Engineer: The target is a carrier domain-containing protein from Actinomycetes: MASAPWNETFETALRRGLPGLPAGEALPADVPLDAYGLDSLALIGVVGALETAFGVGLTGRVTVPVRTLTARLLWRAVETARRADGDDGRAGGAGTPGPSPWALA

The starting minibinder is: SMTAEEAFKALAAEFESRLAKAIERGLSAEKRKFLFQLTGADAKYLAEEYDDPEGLEWLKSEMNKQKPKLSPEDQASLDEVLAQ

A model of the two together, with the target as the first chain:
């Protein structure tokens, strides 16, 4: 069983915006989320939940076409924001943000 | 299958509806700006997919028609996004 690249907090928040993904099915990392019913308003809600759950700002990091957004890309935005905000855990030195994982239109 | 014209018209209608809902739900100015940004990104994607740069400009014009309904803050945000 391959583990997801994200944690349960992320998956719980994202699934709330995915009415087309059955509760018992794995959340695929690389399928465009609009296949599961995500639209821009639902995405705004999911982003808000993620900002609250992780204590980060995401709005400048998730400006991509909804039609191409995947769970992996959204998780990378969360990871990047956590490193930029000085990560809430003591994992060593402060994270240095890498290039954005987003391919912008 | 959907034509470019149909796709852009659908996006414009979706924007108008979602903007009304964002205002009704009291979303912050930051979240309303995010809606503008996401709509712009979708429009650029459609323009590339259909090879239709005139459709992108039409969509921007339709978004701009919503400005009289917006606060000065939201008008400034929309202007910023449309200039991208």
């Amino acid at each position: 069983m391959a583990s997801a690249p994200w944690n349960e907090t992320f998956e719980t928040a994202l699934r709330r915006g995915l009415p087309g993904l059955p509760a018992g099915e794995a959340l695929p990392a690389d399928v465009p989320l609009d296949a599961y019913g995500l639209d821009s308003l639902a995405l705004i809600g999911v982003v808000g939940a993620l900002e609250t759950a992780f204590g980060v700002g995401l709005t400048g990091r998730v400006t991509v076409p909804v039609r191409t957004l995947t769970a992996r890309l959204l998780w990378r935005a969360v990871e990047t924001a956590r490193r930029a905000d000085g990560d809430d855990g003591r994992a060593g030195g402060a994270g240095t943000p890498g290039p954005s994982p987003w391919a912008l239109a | 299958s959907m034509t470019a014209e149909e796709a852009f018209k659908a996006l414009a209608a979706e924007f108008e509806s979602r903007l009304a809902k964002a205002i009704e739900r009291g979303l912050s100015a930051e979240k309303r700006k995010f809606l503008f940004q996401l709509t712009g990104a979708d429009a650029k994607y459609l323009a590339e997919e259909y090879d239709d740069p005139e459709g992108l400009e039409w969509l921007k014009s339709e978004m701009n028609k919503q400005k009289p309904k917006l606060s000065p803050e939201d008008q400034a945000s929309l202007d910023e996004v449309l200039a991208q």

Analyst: Every structure and binding change here is a computed prediction, not an observation.

Engineer: Is binding impaired by the binder replacements R25K, F34I and K44L?

Analyst: Yes, severely, in the prediction. On the binder's second helix, F34 lies against target I44, V47, T59 and V62, while R25 and K44 make little contact. Losing the ring may be responsible, but the replacements aren't separated.

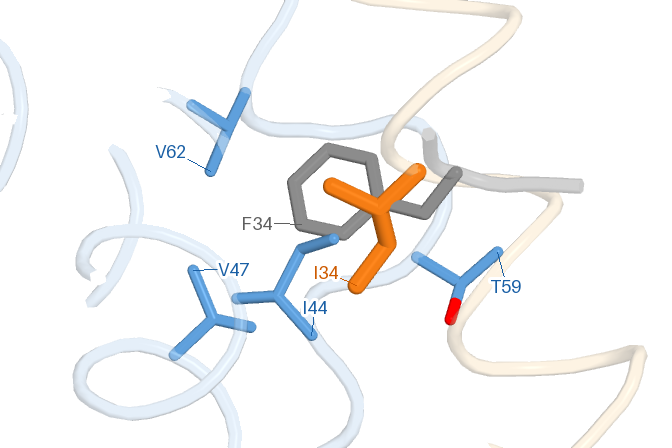
F34I is shown near target I44, V47, T59 and V62, with the old side chain gray, the new orange and target residues blue. Here and below, any dashes link polar atoms that lie close in one sampled model; only those that persist from model to model count as bonds in the text.

Engineer: Is the effect of L46G on affinity positive, negative or null?

Analyst: Strongly negative, as modelled. Binder L46 only grazes target R67, so contacts explain little. Glycine may destabilize the helix.

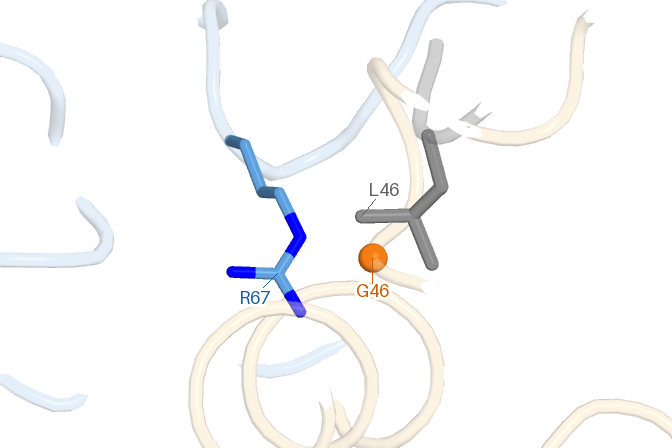
L46G is overlaid on the baseline pose beside target R67.

Engineer: Weaker or stronger: the candidate with L35G, L38F and D42M?

Analyst: Predicted to be much weaker. Binder L35 touches target I44, L38 nestles among target S40, L43, I44 and V66, and D42 hydrogen-bonds to the target's V66 backbone. Disturbing any of these could matter.

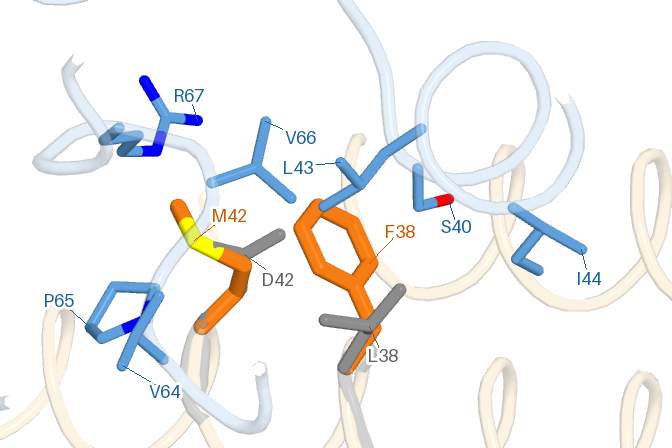
L38F and D42M are overlaid on the baseline pose near target S40, L43, I44 and V66.

Engineer: Do K31I, L38F and K44S impair binding?

Analyst: Yes, predicted binding falls sharply. Isoleucine cannot keep binder K31's salt bridge to target E51, and phenylalanine may crowd the leucine's site, though neither effect is isolated.

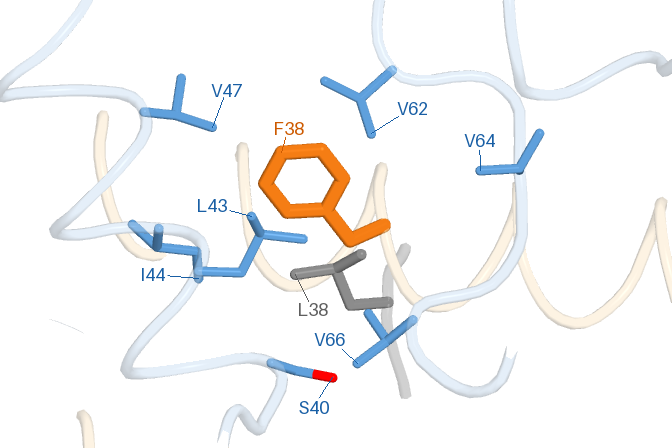
L38F appears among target S40, L43, I44 and V66.

Engineer: Is L46P positive, negative or null for affinity?

Analyst: The computed effect is very negative. Proline, like glycine, suits helices poorly, suggesting that binder L46 supports the fold.

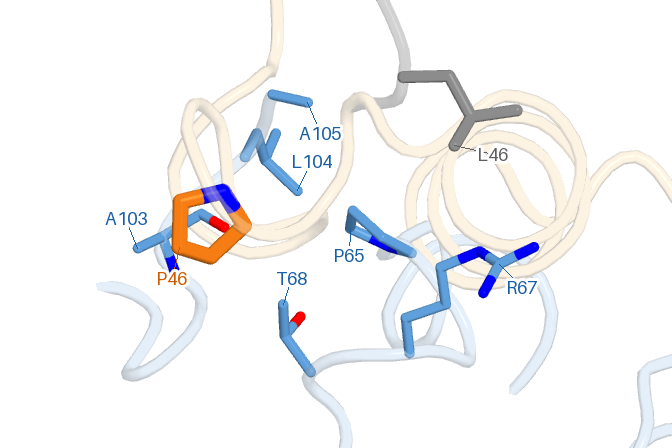
L46P is laid onto the baseline pose near target P65, R67 and T68.

Engineer: Weaker or stronger with L27K, F34Y and L46R?

Analyst: Weaker, by prediction. Binder L27 and L46 merely brush target L41 and R67, respectively, and both become charged as the ring at 34 gains a hydroxyl. No reliable bound arrangement emerges to show which matters.

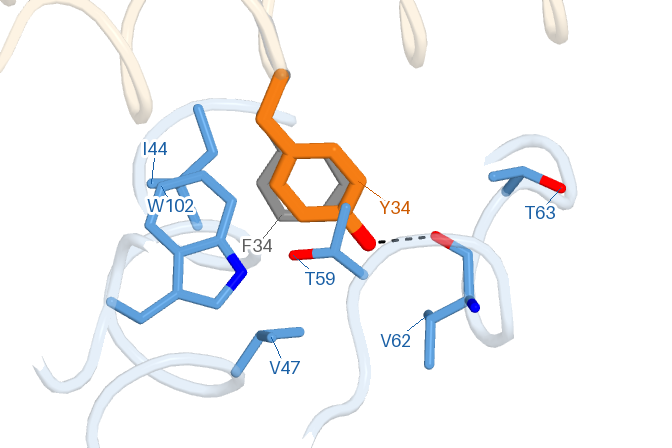
F34Y appears with target I44, V47, T59 and V62.

Engineer: Is binding impaired by L38N?

Analyst: Yes, a large loss is expected. Asparagine is polar and probably cannot replace leucine's hydrophobic contact with target L43, I44 and V66.

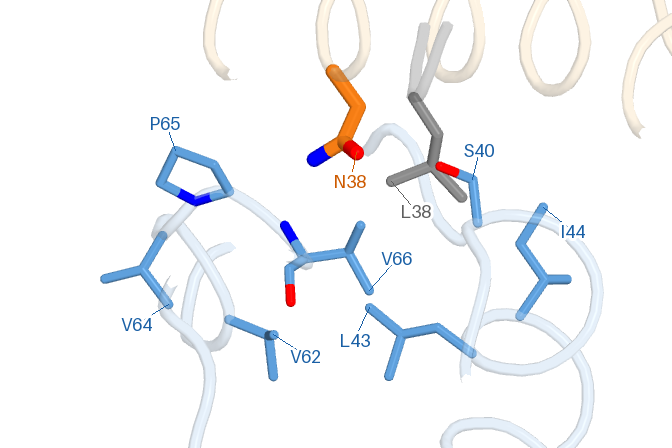
L38N is shown with target S40, L43, I44 and V66.

Engineer: And L38Q: positive, negative or null?

Analyst: Strongly negative for predicted affinity. Glutamine reaches farther than asparagine but still brings an amide to a largely nonpolar patch, so length apparently doesn't compensate.

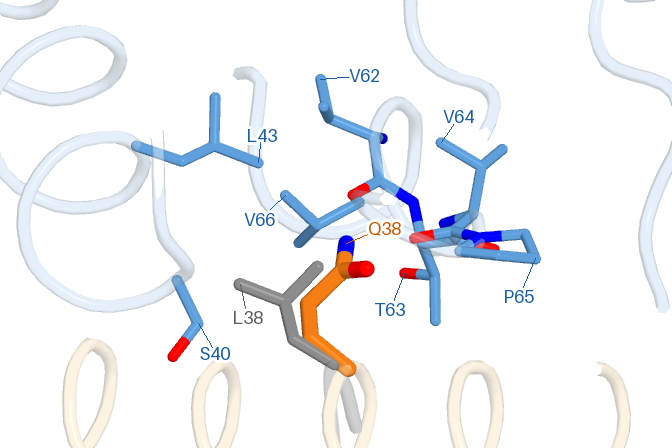
L38Q is superimposed on the baseline pose near target S40, L43 and V66.

Engineer: Is the binder weaker or stronger with D42I?

Analyst: Far weaker, as computed. Isoleucine's side chain cannot hydrogen-bond to the target's V66 backbone, which may leave a polar group there without a partner.

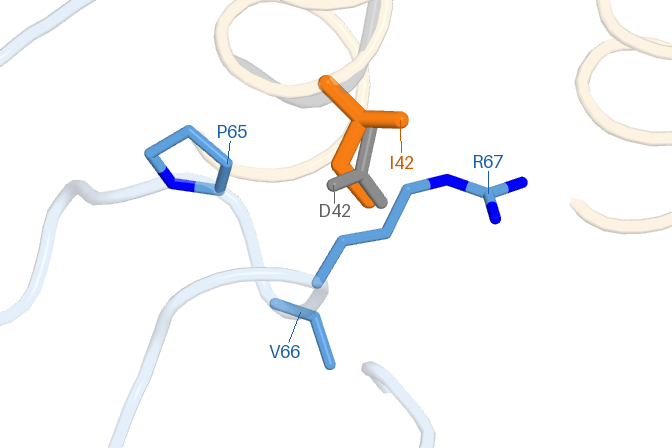
D42I is overlaid on the baseline pose beside target P65, V66 and R67.

Engineer: Does L35Y impair binding?

Analyst: Yes, modelled binding declines. Binder L35 rests against target I44, where a bulkier tyrosine may fit poorly.

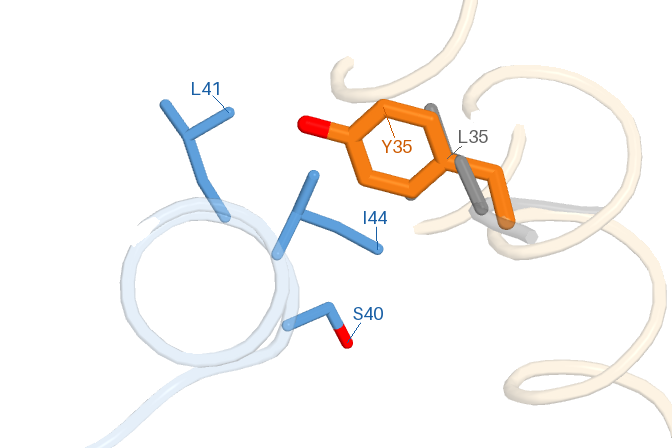
L35Y appears near target S40, L41 and I44.

Engineer: Is the effect of D42V positive, negative or null?

Analyst: Predicted to be heavily negative. Like isoleucine, valine is nonpolar and branches near the backbone. Both results suggest that the hydrogen bond to target V66 matters.

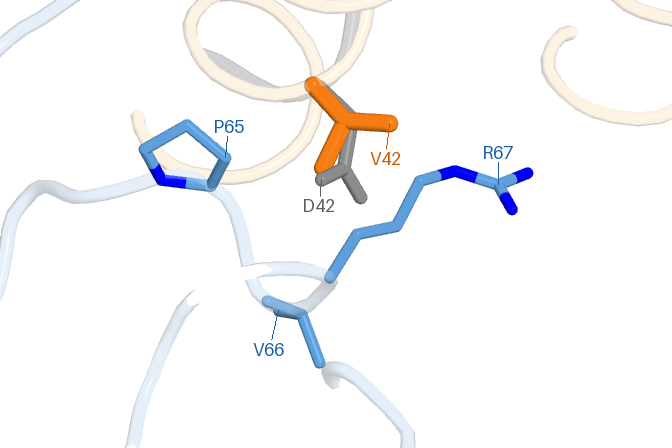
D42V is laid onto the baseline pose beside target P65, V66 and R67.

Engineer: Weaker or stronger: the candidate with Y45I?

Analyst: Weaker, in the prediction. Binder Y45 spreads across target P65, R67 and T68, a surface that isoleucine probably covers less well than a flat ring.

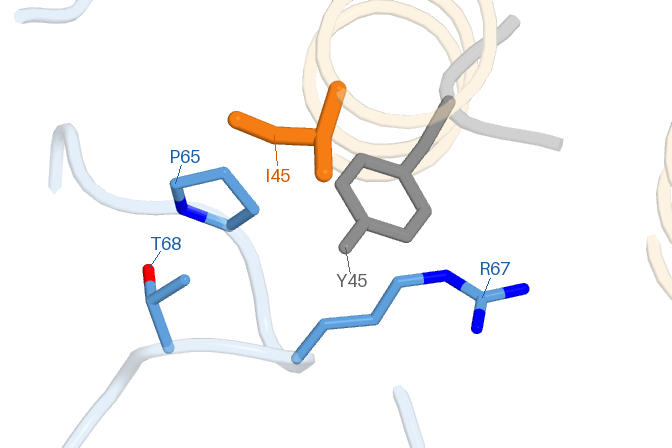
Y45I is shown against target P65, R67 and T68.

Engineer: Is binding impaired by R25I?

Analyst: No, predicted binding is roughly preserved. Binder R25, on the first helix, only skims target L41, and isoleucine makes no lasting contact, so little seems at stake. The starting design remains the baseline.

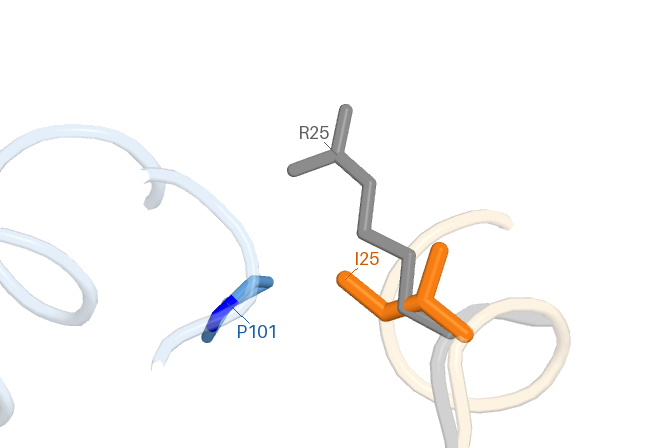
R25I is shown with target P101, the old binder laid onto the new pose.

Engineer: Are L35I, D42E and K44R together positive, negative or null?

Analyst: Sharply negative for computed affinity. Each keeps its chemical class, but altered branching against target I44 or extra reach toward target V66 could spoil the fit. The cause stays unresolved.

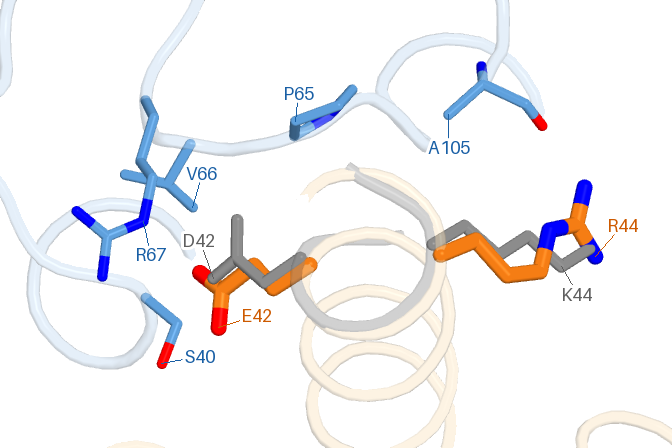
D42E and K44R are overlaid on the baseline pose near target S40, V66, R67 and A105.

Engineer: Weaker or stronger with F34Y alone?

Analyst: Much stronger, as predicted, and this becomes the baseline. Tyrosine keeps the ring's contacts with target I44, V47, T59 and V62 and adds a hydrogen bond to the V62 backbone, the likely source of the gain. The earlier candidate containing F34Y therefore probably suffers from L27K, L46R or both.

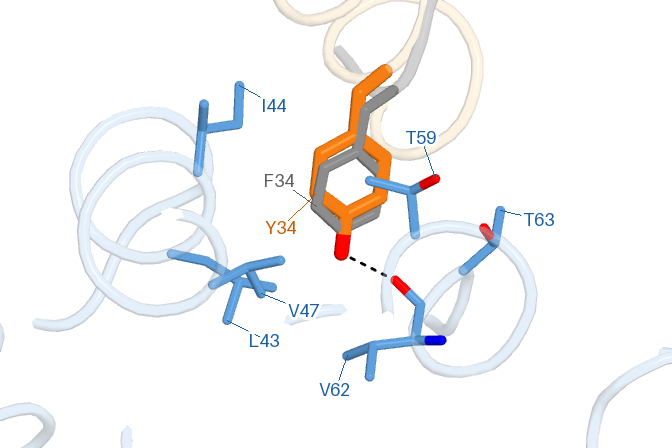
F34Y is shown among target I44, V47, T59 and V62.

Engineer: On that baseline, does R18S impair binding?

Analyst: Not at all; predicted binding is enhanced, and R18S is carried forward. Binder R18 lies against target D39 and L41, with a salt bridge to D39 and a hydrogen bond to target S40, whereas serine just grazes L41. Those losses don't explain a gain. However, binder D42 now presses against target V66 and hydrogen-bonds to the target's R67 backbone, so the smaller residue may let the second helix settle better.

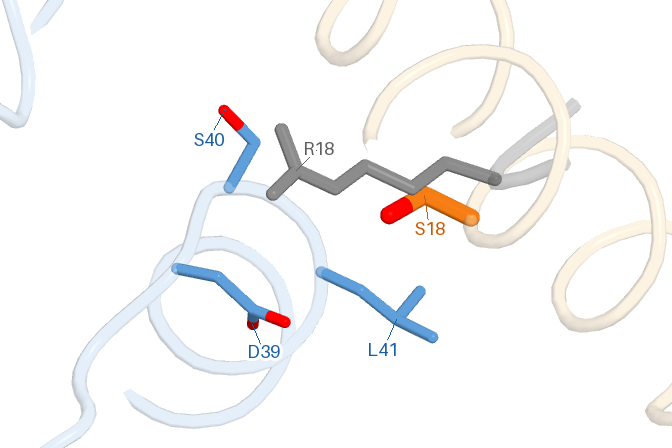
R18S appears beside target D39, S40 and L41.

Engineer: Is adding E30P, D42N and Q84S positive, negative or null?

Analyst: Positive for modelled affinity, and all three are kept. Binder N42 retains the hydrogen bond to the target's V66 backbone and gains one to target S40, giving up aspartate's salt bridge and hydrogen bond with target R67. Binder positions 30 and 84 previously lack steady contacts; now P30 brushes target T59 and S84 makes a backbone hydrogen bond to target S100.

The pose also shifts. Binder K31 regains its salt bridge to target E51 and hydrogen-bonds to target T59, binder Y34 reaches target G60, and binder A41 leaves target V64. No single replacement can take the credit.

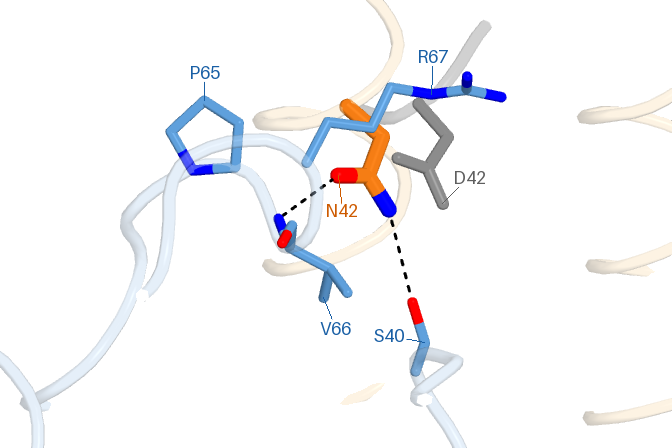
D42N is shown with target S40, P65, V66 and R67.

Engineer: Which design is best overall?

Analyst: The one carrying R18S, E30P, F34Y, D42N and Q84S, predicted to bind far better than the start, with a confidently modelled interface: SMTAEEAFKALAAEFESSLAKAIERGLSAPKRKYLFQLTGANAKYLAEEYDDPEGLEWLKSEMNKQKPKLSPEDQASLDEVLAS

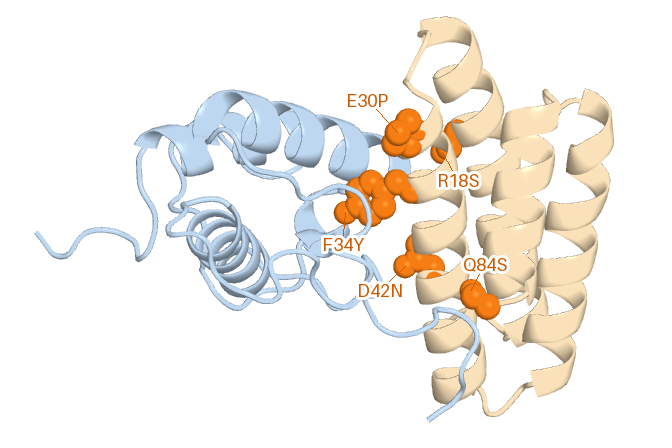
The final complex has the target in pale blue and the binder in pale orange, with side chains that differ from the start as orange spheres.

Engineer: What does this target want from a binder?

Analyst: The predictions favor a helix that covers the hydrophobic patch around target I44 and hydrogen-bonds to nearby backbone. On the binder, that means tyrosine at 34 to bond with target V62, leucines at 35 and 38, and an aromatic ring at 45 over target P65. Position 42 suits a short polar side chain, aspartate or asparagine, facing target V66, and lysine at 31 complements target E51. At 18, serine is favored over arginine. Binder L56, K60 and V81 also meet target W102 in the final model, though their contribution is untested.

The predictions disfavor polar amides at binder position 38, branched nonpolar residues at 42, tyrosine at 35 and isoleucine at 45. They also argue against glycine or proline at 46, even though that position hardly meets the target.